The target is a putative restriction endonuclease domain-containing protein from Actinomycetes.

Target sequence: MAMPLHRGLMTLEEFDALPEDNSAHYELQEGVLVMSPRAARRHQQALVELALQVREQIPDGWDCVIDFEVILRSESPVILRAPDLVVVPSDGPQNRVTAEEVRLAVEIISPGTRNVDMHLKSFEYADAGIPNYWVIDLDPPLPTITVFGLGAPGDGYRESQNATGELVVTEPFPLRIDIDALVARRGA

Starting minibinder: MSQSNRNGEILYRFMRLIAENGIATGDPTGLDEDQLEELAEELSKQNAREEVEDLLEDFEEIYETAPESDPDLRDYAKGIVARLRRVLELMDR

The predicted pose of the binder on its target:
Amino acid sequence: MAMPLHRGLMTLEEFDALPEDNSAHYELQEGVLVMSPRAARRHQQALVELALQVREQIPDGWDCVIDFEVILRSESPVILRAPDLVVVPSDGPQNRVTAEEVRLAVEIISPGTRNVDMHLKSFEYADAGIPNYWVIDLDPPLPTITVFGLGAPGDGYRESQNATGELVVTEPFPLRIDIDALVARRGA
Amino acid sequence: MSQSNRNGEILYRFMRLIAENGIATGDPTGLDEDQLEELAEELSKQNAREEVEDLLEDFEEIYETAPESDPDLRDYAKGIVARLRRVLELMDR
């Protein structure tokens, strides 16, 4: 199904009225509907592995959720994102949250998304007050995780790490991530 | 403020300009000729040449100063510069 193009900016109500389309993921970028095709198997496998590692280490009272809608700005022009993974309170809303609820957002780079993930979304998530943002690059020679955290008010994110092999952080929680495992093949 | 955050603000401004003029894209390097023509037409109606020139200068600076630690940023900025120059050409018709 082709999504209609509007000359006006789409509201959150209009977004919610769209027919369901399970073949793609939709976001609102400054009121413009953006479609992303299903991620390739390699990215999906990395996400499953990441989610397993994160879920086992975050404290009770927090959920690790994939592809979950986050409202960054509810008034026009609307910004609604669905990061690959978020860490949010377990007693929050079932269908989406606001940025205030998000302790960690994670994007795994797909072909062509590196600059959006590293720059545009980094600005958007920092402006929305999300305290921790990870960008994961699976490409050779080694997979990396770049860790962003909020700096002084108004300064946006600062990059605190660009890790290979293993990531060790204390924010949002003590986490140890085996980065090589994200691209490892089972039964090789 | 990190350079990534400044680059993000510049890209945010361009994406907002595109969106406010009715062009749907998640990535401005994917804008095709028809979309560039539509954008140029709308911006001409608004007498918005200075805004395009300001964005062009900002992306030219990103292109010129792209660090080796962000390996495809230079190519990305180059693609956006080409599209902004094309918009200006179309606005001059």
């Amino acid at each position: 199904m082709a999504m209609p193009l509007h000359r006006g900016l789409m509201t959150l109500e209009e977004f919610d009225a769209l027919p369901e389309d399970n073949s793609a993921h939709y976001e609102l970028q400054e009121g413009v509907l953006v479609m992303s095709p299903r991620a390739a198997r390699r990215h999906q496998q990395a996400l499953v592995e990441l989610a397993l590692q994160v879920r086992e280490q975050i404290p009770d009272g927090w959920d690790c959720v994939i592809d979950f809608e986050v409202i960054l700005r509810s008034e026009s022009p609307v910004i609604l994102r669905a990061p690959d993974l978020v860490v949010v309170p377990s007693d929050g809303p079932q269908n989406r949250v606001t940025a205030e609820e998000v302790r960690l957002a994670v994007e795994i780079i797909s072909p062509g998304t590196r600059n959006v993930d590293m720059h545009l979304k980094s600005f958007e998530y920092a402006d929305a007050g999300i305290p921790n943002y990870w960008v994961i690059d699976l490409d050779p020679p080694l997979p990396t995780i770049t860790v962003f955290g909020l700096g002084a008010p108004g300064d946006g994110y600062r990059e605190s790490q660009n890790a290979t092999g293993e990531l060790v952080v204390t924010e949002p929680f003590p986490l140890r991530i085996d980065i090589d495992a994200l691209v490892a093949r089972r039964g090789a | 403020m990190s350079q990534s955050n400044r680059n993000g603000e510049i890209l945010y401004r361009f994406m907002r300009l595109i969106a406010e003029n009715g062009i749907a894209t998640g990535d401005p390097t994917g804008l095709d000729e028809d979309q560039l023509e539509e954008l140029a037409e709308e911006l001409s109606k608004q007498n918005a040449r200075e805004e395009v020139e300001d964005l062009l200068e900002d992306f030219e600076e990103i292109y010129e100063t792209a660090p080796e630690s962000d390996p495809d940023l230079r190519d990305y900025a180059k693609g956006i510069v080409a599209r902004l120059r094309r918009v200006l050409e179309l606005m001059d018709r």

Every structure and outcome here is a computational prediction, with nothing measured at the bench.

## Round 1: Y12L and R16N

With Y12L and R16N in the binder's helix 1, the modelled interaction gets weaker. Leucine keeps the tyrosine's contacts with target E30, L120 and F123 but cannot make its hydrogen bonds to E30 and R73, while N16 no longer reaches target P77. Either change could be responsible, and the starting design remains the baseline.

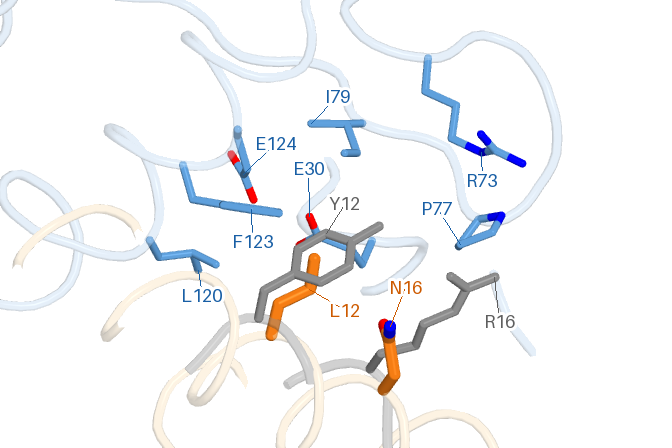
Y12L and R16N near target E30, R73, P77 and F123, with old side chains gray, new ones orange and target residues blue. These views use one predicted model apiece and draw its polar contacts as dashes; the text follows the consensus of the predictions, so the two can differ.

## Round 2: Y12K and G26H

Pairing Y12K with the loop change G26H weakens the modelled interaction. Lysine trades the tyrosine's hydrogen bonds for a salt bridge to target E30, and histidine rests against target V34. Elsewhere, binder D70 loses its salt bridge to target R114, which may help cancel those gains.

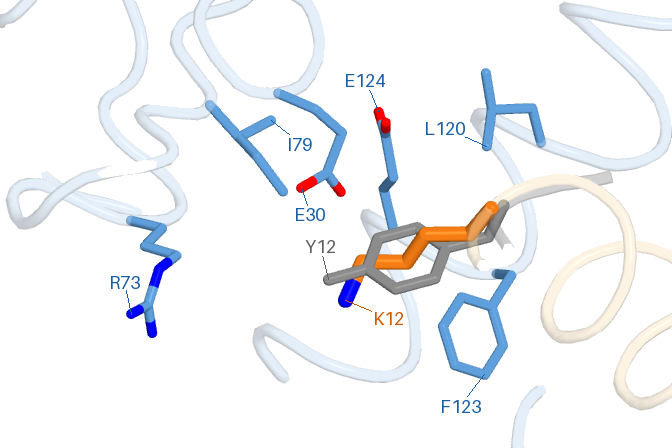
Y12K beside target E30, R73, L120 and F123.

## Round 3: N7L and T25N

N7L in helix 1 and T25N in a loop give a weaker predicted interaction. Leucine still meets target H119, but N25 gives up the threonine's faint contact with target Q29 and V32. The binder also shifts, separating its D70 from target R114 and its Y76 from target N115, so the cost may arise away from the changed positions.

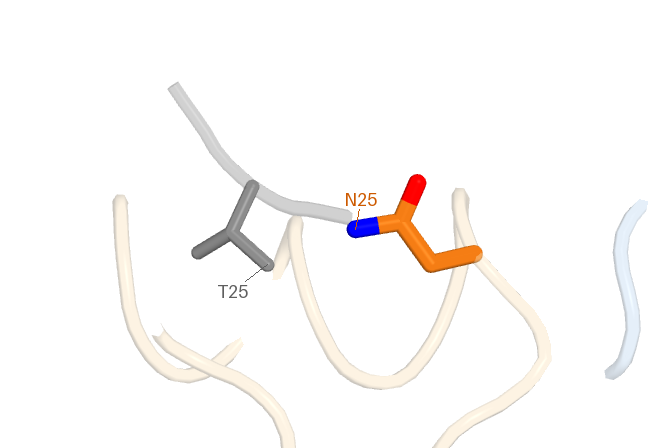
T25N, with the old binder overlaid on the new pose and no target residue near enough to draw.

## Round 4: E20P

E20P leaves the modelled interaction about the same. Both residues only graze target L9. Proline often disrupts helices, but this spot in helix 1 appears to tolerate it. The change is not kept.

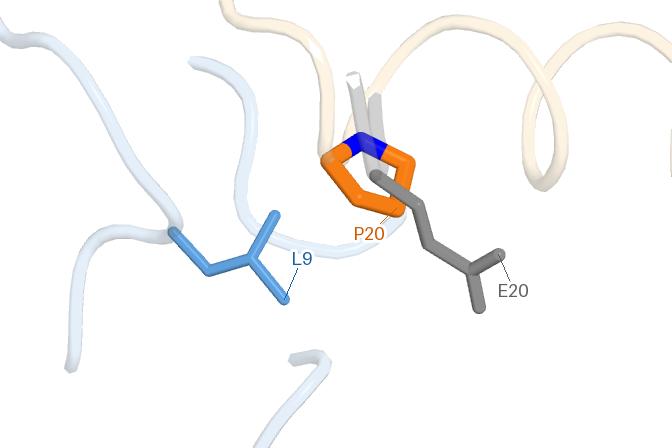
E20P next to target L9.

## Round 5: Y12D and D34E

The modelled interaction gets stronger with Y12D and D34E, and both enter the baseline. Aspartate stays against target L120 and F123, but loses the tyrosine's hydrogen bonds and puts a negative charge near target E30 and E124. Binder position 34, in helix 2, has no lasting contact either way. Binder A24 picks up target M3, but on balance the contacts do not explain the gain.

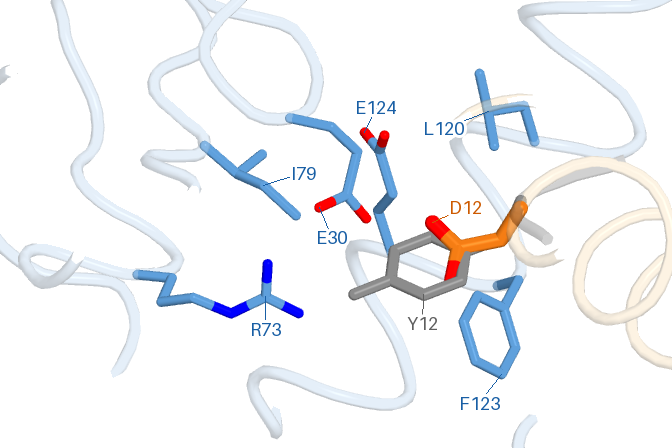
Y12D among target E30, L120, F123 and E124.

## Round 6: E20Y

E20Y makes the modelled interaction weaker than the new baseline's. The ring reaches target L5, L9 and P77, where glutamate had no stable partner. Meanwhile, the binder's N-terminus loses backbone hydrogen bonds to target D155 and Y157, and its S4 leaves target F148. The new patch plausibly comes at the expense of a more useful one.

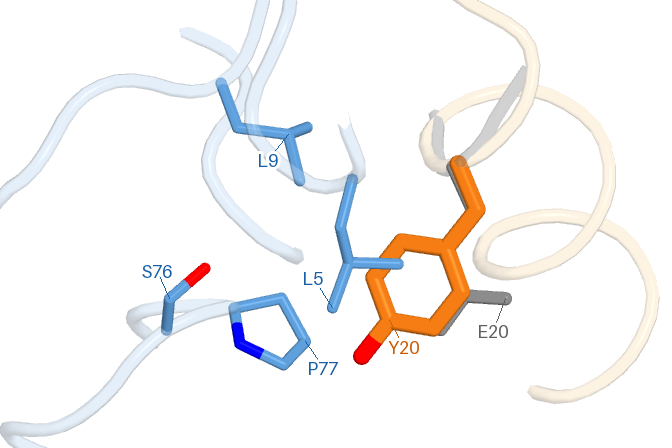
E20Y with target L5, L9 and P77.

## Round 7: L73I

L73I, in helix 4, strengthens the modelled interaction and joins the baseline. Isoleucine keeps the contact with target H119, and its backbone now hydrogen-bonds to target N115. Branching closer to the backbone may seat the helix more favorably, apparently outweighing the loss of binder M1's hydrogen bond to target D155.

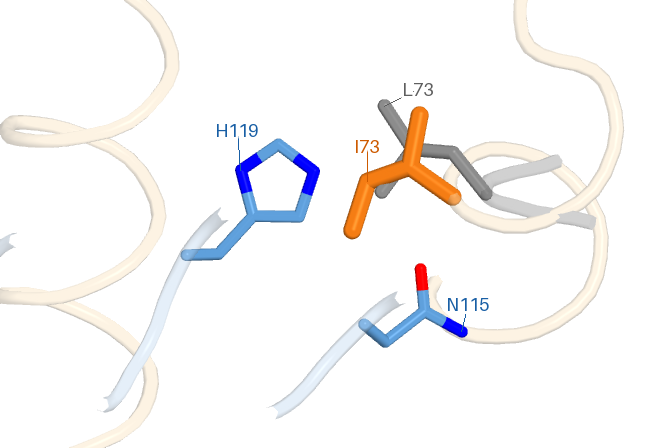
L73I beside target N115 and H119.

## Round 8: L11I and Q35D

After L11I and Q35D, the predicted interaction is essentially unchanged, and neither is kept. In helix 1, isoleucine sits against target L120 as leucine did. In helix 2, binder position 35 has no persistent contact before or after.

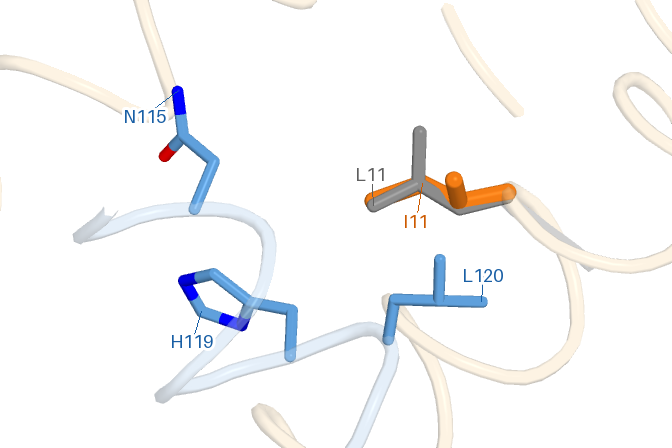
L11I near target N115, H119 and L120.

## Round 9: N5A and I73L

Combining N5A with the reversal I73L weakens the modelled interaction. Alanine, early in helix 1, loses the asparagine's contact with target G156 and its hydrogen bond to the target's Y157 backbone. Binder L73 loses the backbone bond to target N115. Since round 7 already favors isoleucine, the cost of N5A itself is unclear.

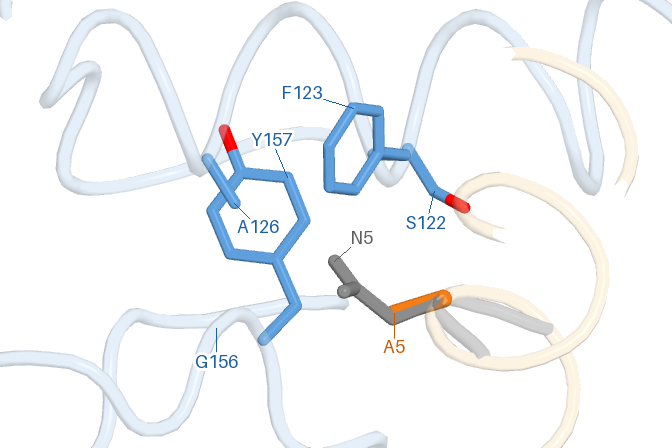
N5A near target S122, F123, G156 and Y157.

## Round 10: G8M

With G8M, the modelled interaction gets far weaker. This helix 1 glycine lies just within reach of target H119, L120 and F123, and with methionine the binder can no longer be placed reliably. The helix probably runs too close to the target here to fit a long side chain.

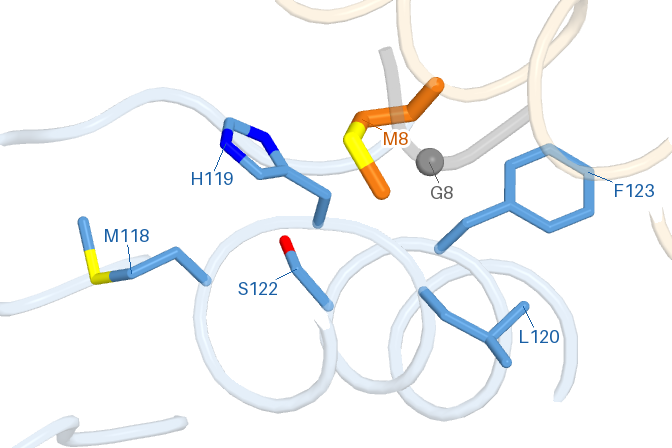
G8M with target H119, L120 and F123.

## Round 11: E20Y

Tried on the baseline that now carries I73, E20Y makes the predicted interaction much weaker. Tyrosine lies against target L9 and P77, which glutamate only brushes, but binder L11 comes off target L120. As in round 6, the ring seems to gain local contact by disturbing the fit elsewhere.

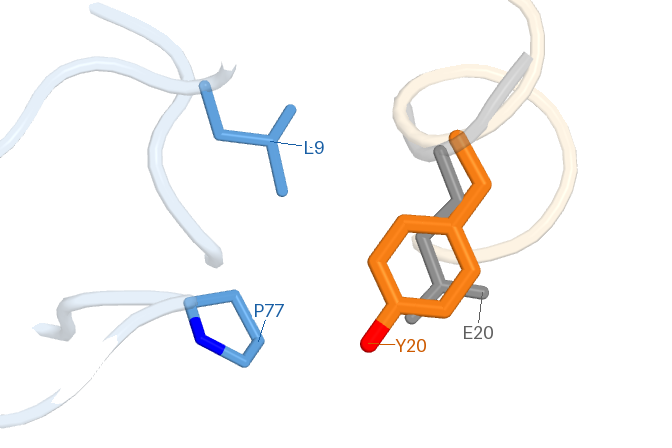
E20Y beside target L9 and P77.

## Round 12: M1E and D70S

The loop changes M1E and D70S sharply weaken the modelled interaction. Glutamate stays against target D155, placing acid beside acid, and serine cannot keep the salt bridge to target R114. Binder D72 takes over that bridge, while binder N5 loses its hydrogen bond to target Y157. The damage cannot be assigned to either change alone.

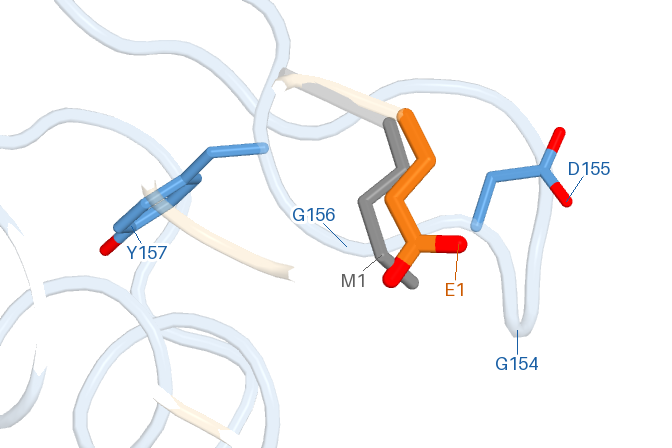
M1E near target G154, D155, G156 and Y157.

## Round 13: D12Y

Restoring tyrosine with D12Y gives a weaker modelled interaction. The ring regains contact with target E30 and a hydrogen bond to target R73, and the like-charge pairing disappears, so the contacts would suggest the opposite result. Because binder E34 stays in place, this comparison shows that aspartate at 12 is preferred in its own right.

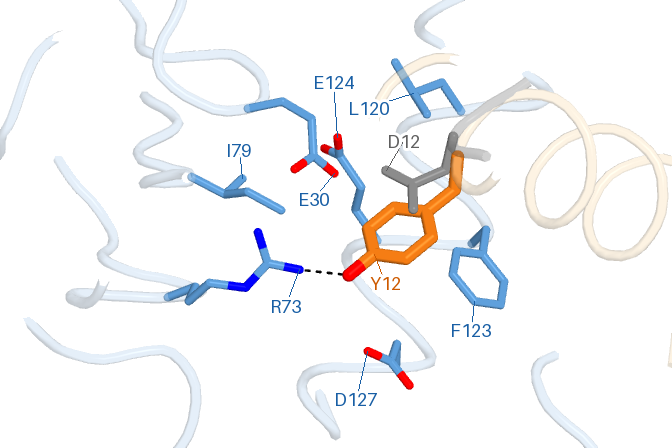
D12Y among target E30, R73, F123 and E124.

## Round 14: D12E and Y76A

The modelled interaction weakens under D12E and Y76A. The longer acid touches target E30, L120 and F123, still with a like charge next to E30, and binder L11 slips off L120. In helix 4, alanine hardly reaches target N115, which the tyrosine covered. Either change could account for the decline.

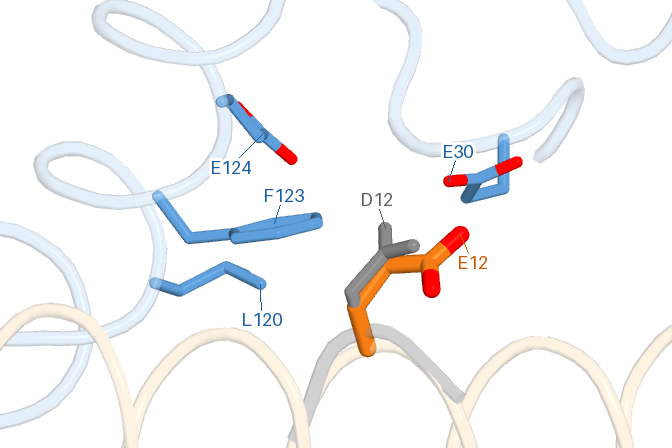
D12E with target E30, L120, F123 and E124.

## Round 15: G8Y and T25F

G8Y with T25F leaves the predicted interaction far weaker. The original glycine and threonine make only light contact, the latter with target Q29 and V32, and the aromatic pair yields no dependable binding position. Crowding at binder position 8 would fit round 10, though T25F may contribute.

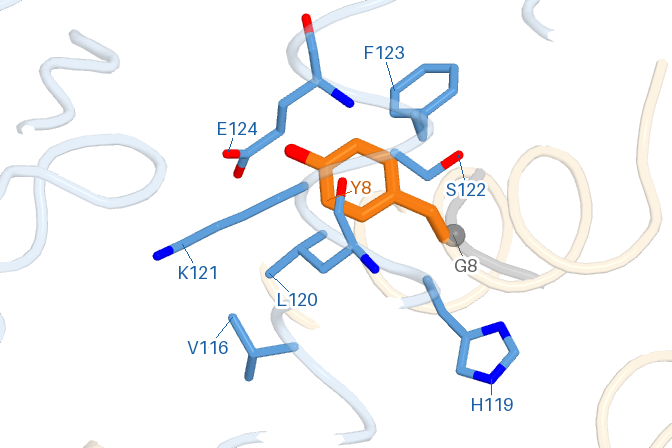
G8Y overlaid on the earlier design's pose, near target H119, L120 and F123.

## Round 16: M1Y

On its own, M1Y weakens the modelled interaction. Methionine rests on target D155, whereas tyrosine only skims D155 and Y157. A flexible chain may follow this target loop better than a rigid ring.

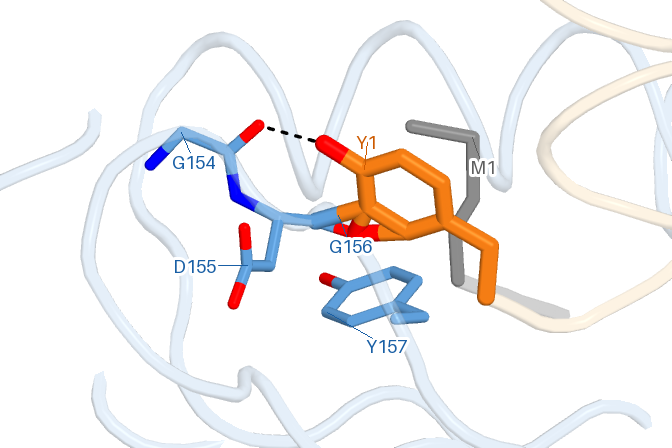
M1Y beside target D155 and Y157.

## Round 17: G8A and I73Y

G8A and I73Y produce a much weaker modelled interaction. The binder's placement becomes too uncertain to read new contacts. Even a methyl group may crowd binder position 8, or tyrosine may be too large for the isoleucine's spot against target N115 and H119.

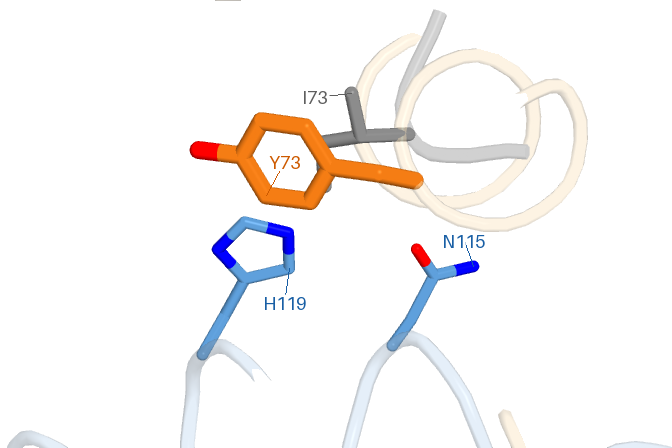
I73Y overlaid on the earlier design's pose, with target N115 and H119.

## Round 18: N7Y and I73L

With N7Y and I73L, the modelled interaction gets far weaker. Both new residues still touch target H119, but binder position 73 loses its backbone bond to target N115. Binder S4 also leaves target F148, and binder N5 loses its bond to target Y157. The drop exceeds the gain from L73I, suggesting that N7Y adds a cost.

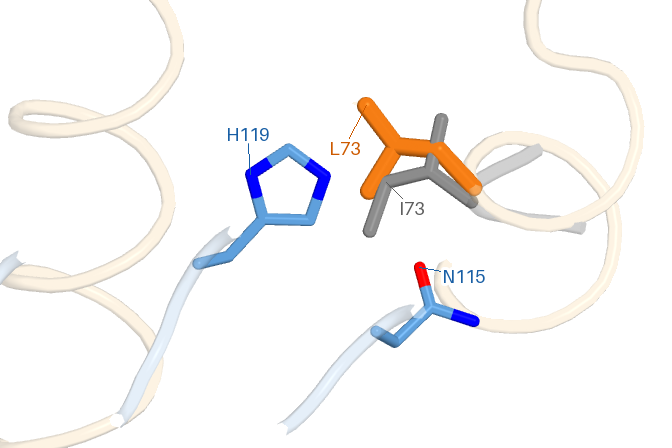
I73L next to target N115 and H119.

## The resulting design

The best design is the round 7 baseline, carrying Y12D, D34E and L73I. Its interface is confidently predicted, and its modelled interaction is far stronger than the starting design's.

Final sequence: MSQSNRNGEILDRFMRLIAENGIATGDPTGLDEEQLEELAEELSKQNAREEVEDLLEDFEEIYETAPESDPDIRDYAKGIVARLRRVLELMDR

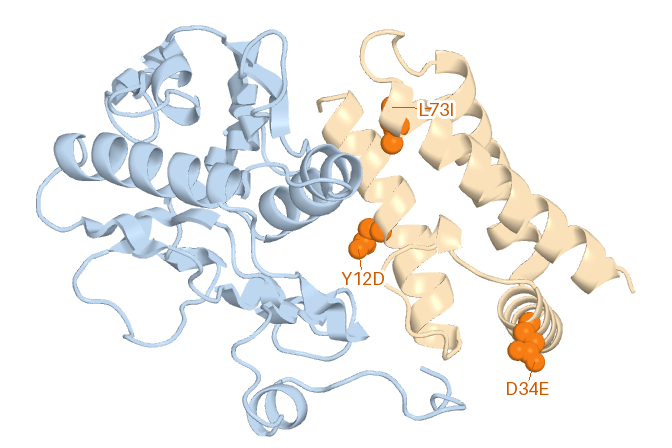
The final complex, with the target pale blue, the binder pale orange and side chains that differ from the start as orange spheres.

## What this target wants

The predictions favor a binder whose helix 1 lies close against target H119, L120 and F123, contacted by binder N7, L11, E9 and D12. Glycine at position 8 seems to permit that approach: every variant replacing it fares far worse, although only methionine is tested alone. Position 11 appears to accept leucine or isoleucine. Position 12 prefers aspartate to tyrosine despite the nearby target acids, for reasons the contacts leave open.

Around helix 4, the favored arrangement has isoleucine at 73 against target H119, binder D72, I73 and Y76 engaging target N115, and an acid at 70 paired with target R114. At the N-terminus, it has a flexible M1 and the small polar S2, S4 and N5 along target F148 and D155 through Y157.

The predictions argue against bulk at binder position 8 and against tyrosine at 1, 20 and probably 7. They also caution against judging a change by its new contacts alone, since an added salt bridge or hydrophobic patch can come with losses elsewhere in the interface.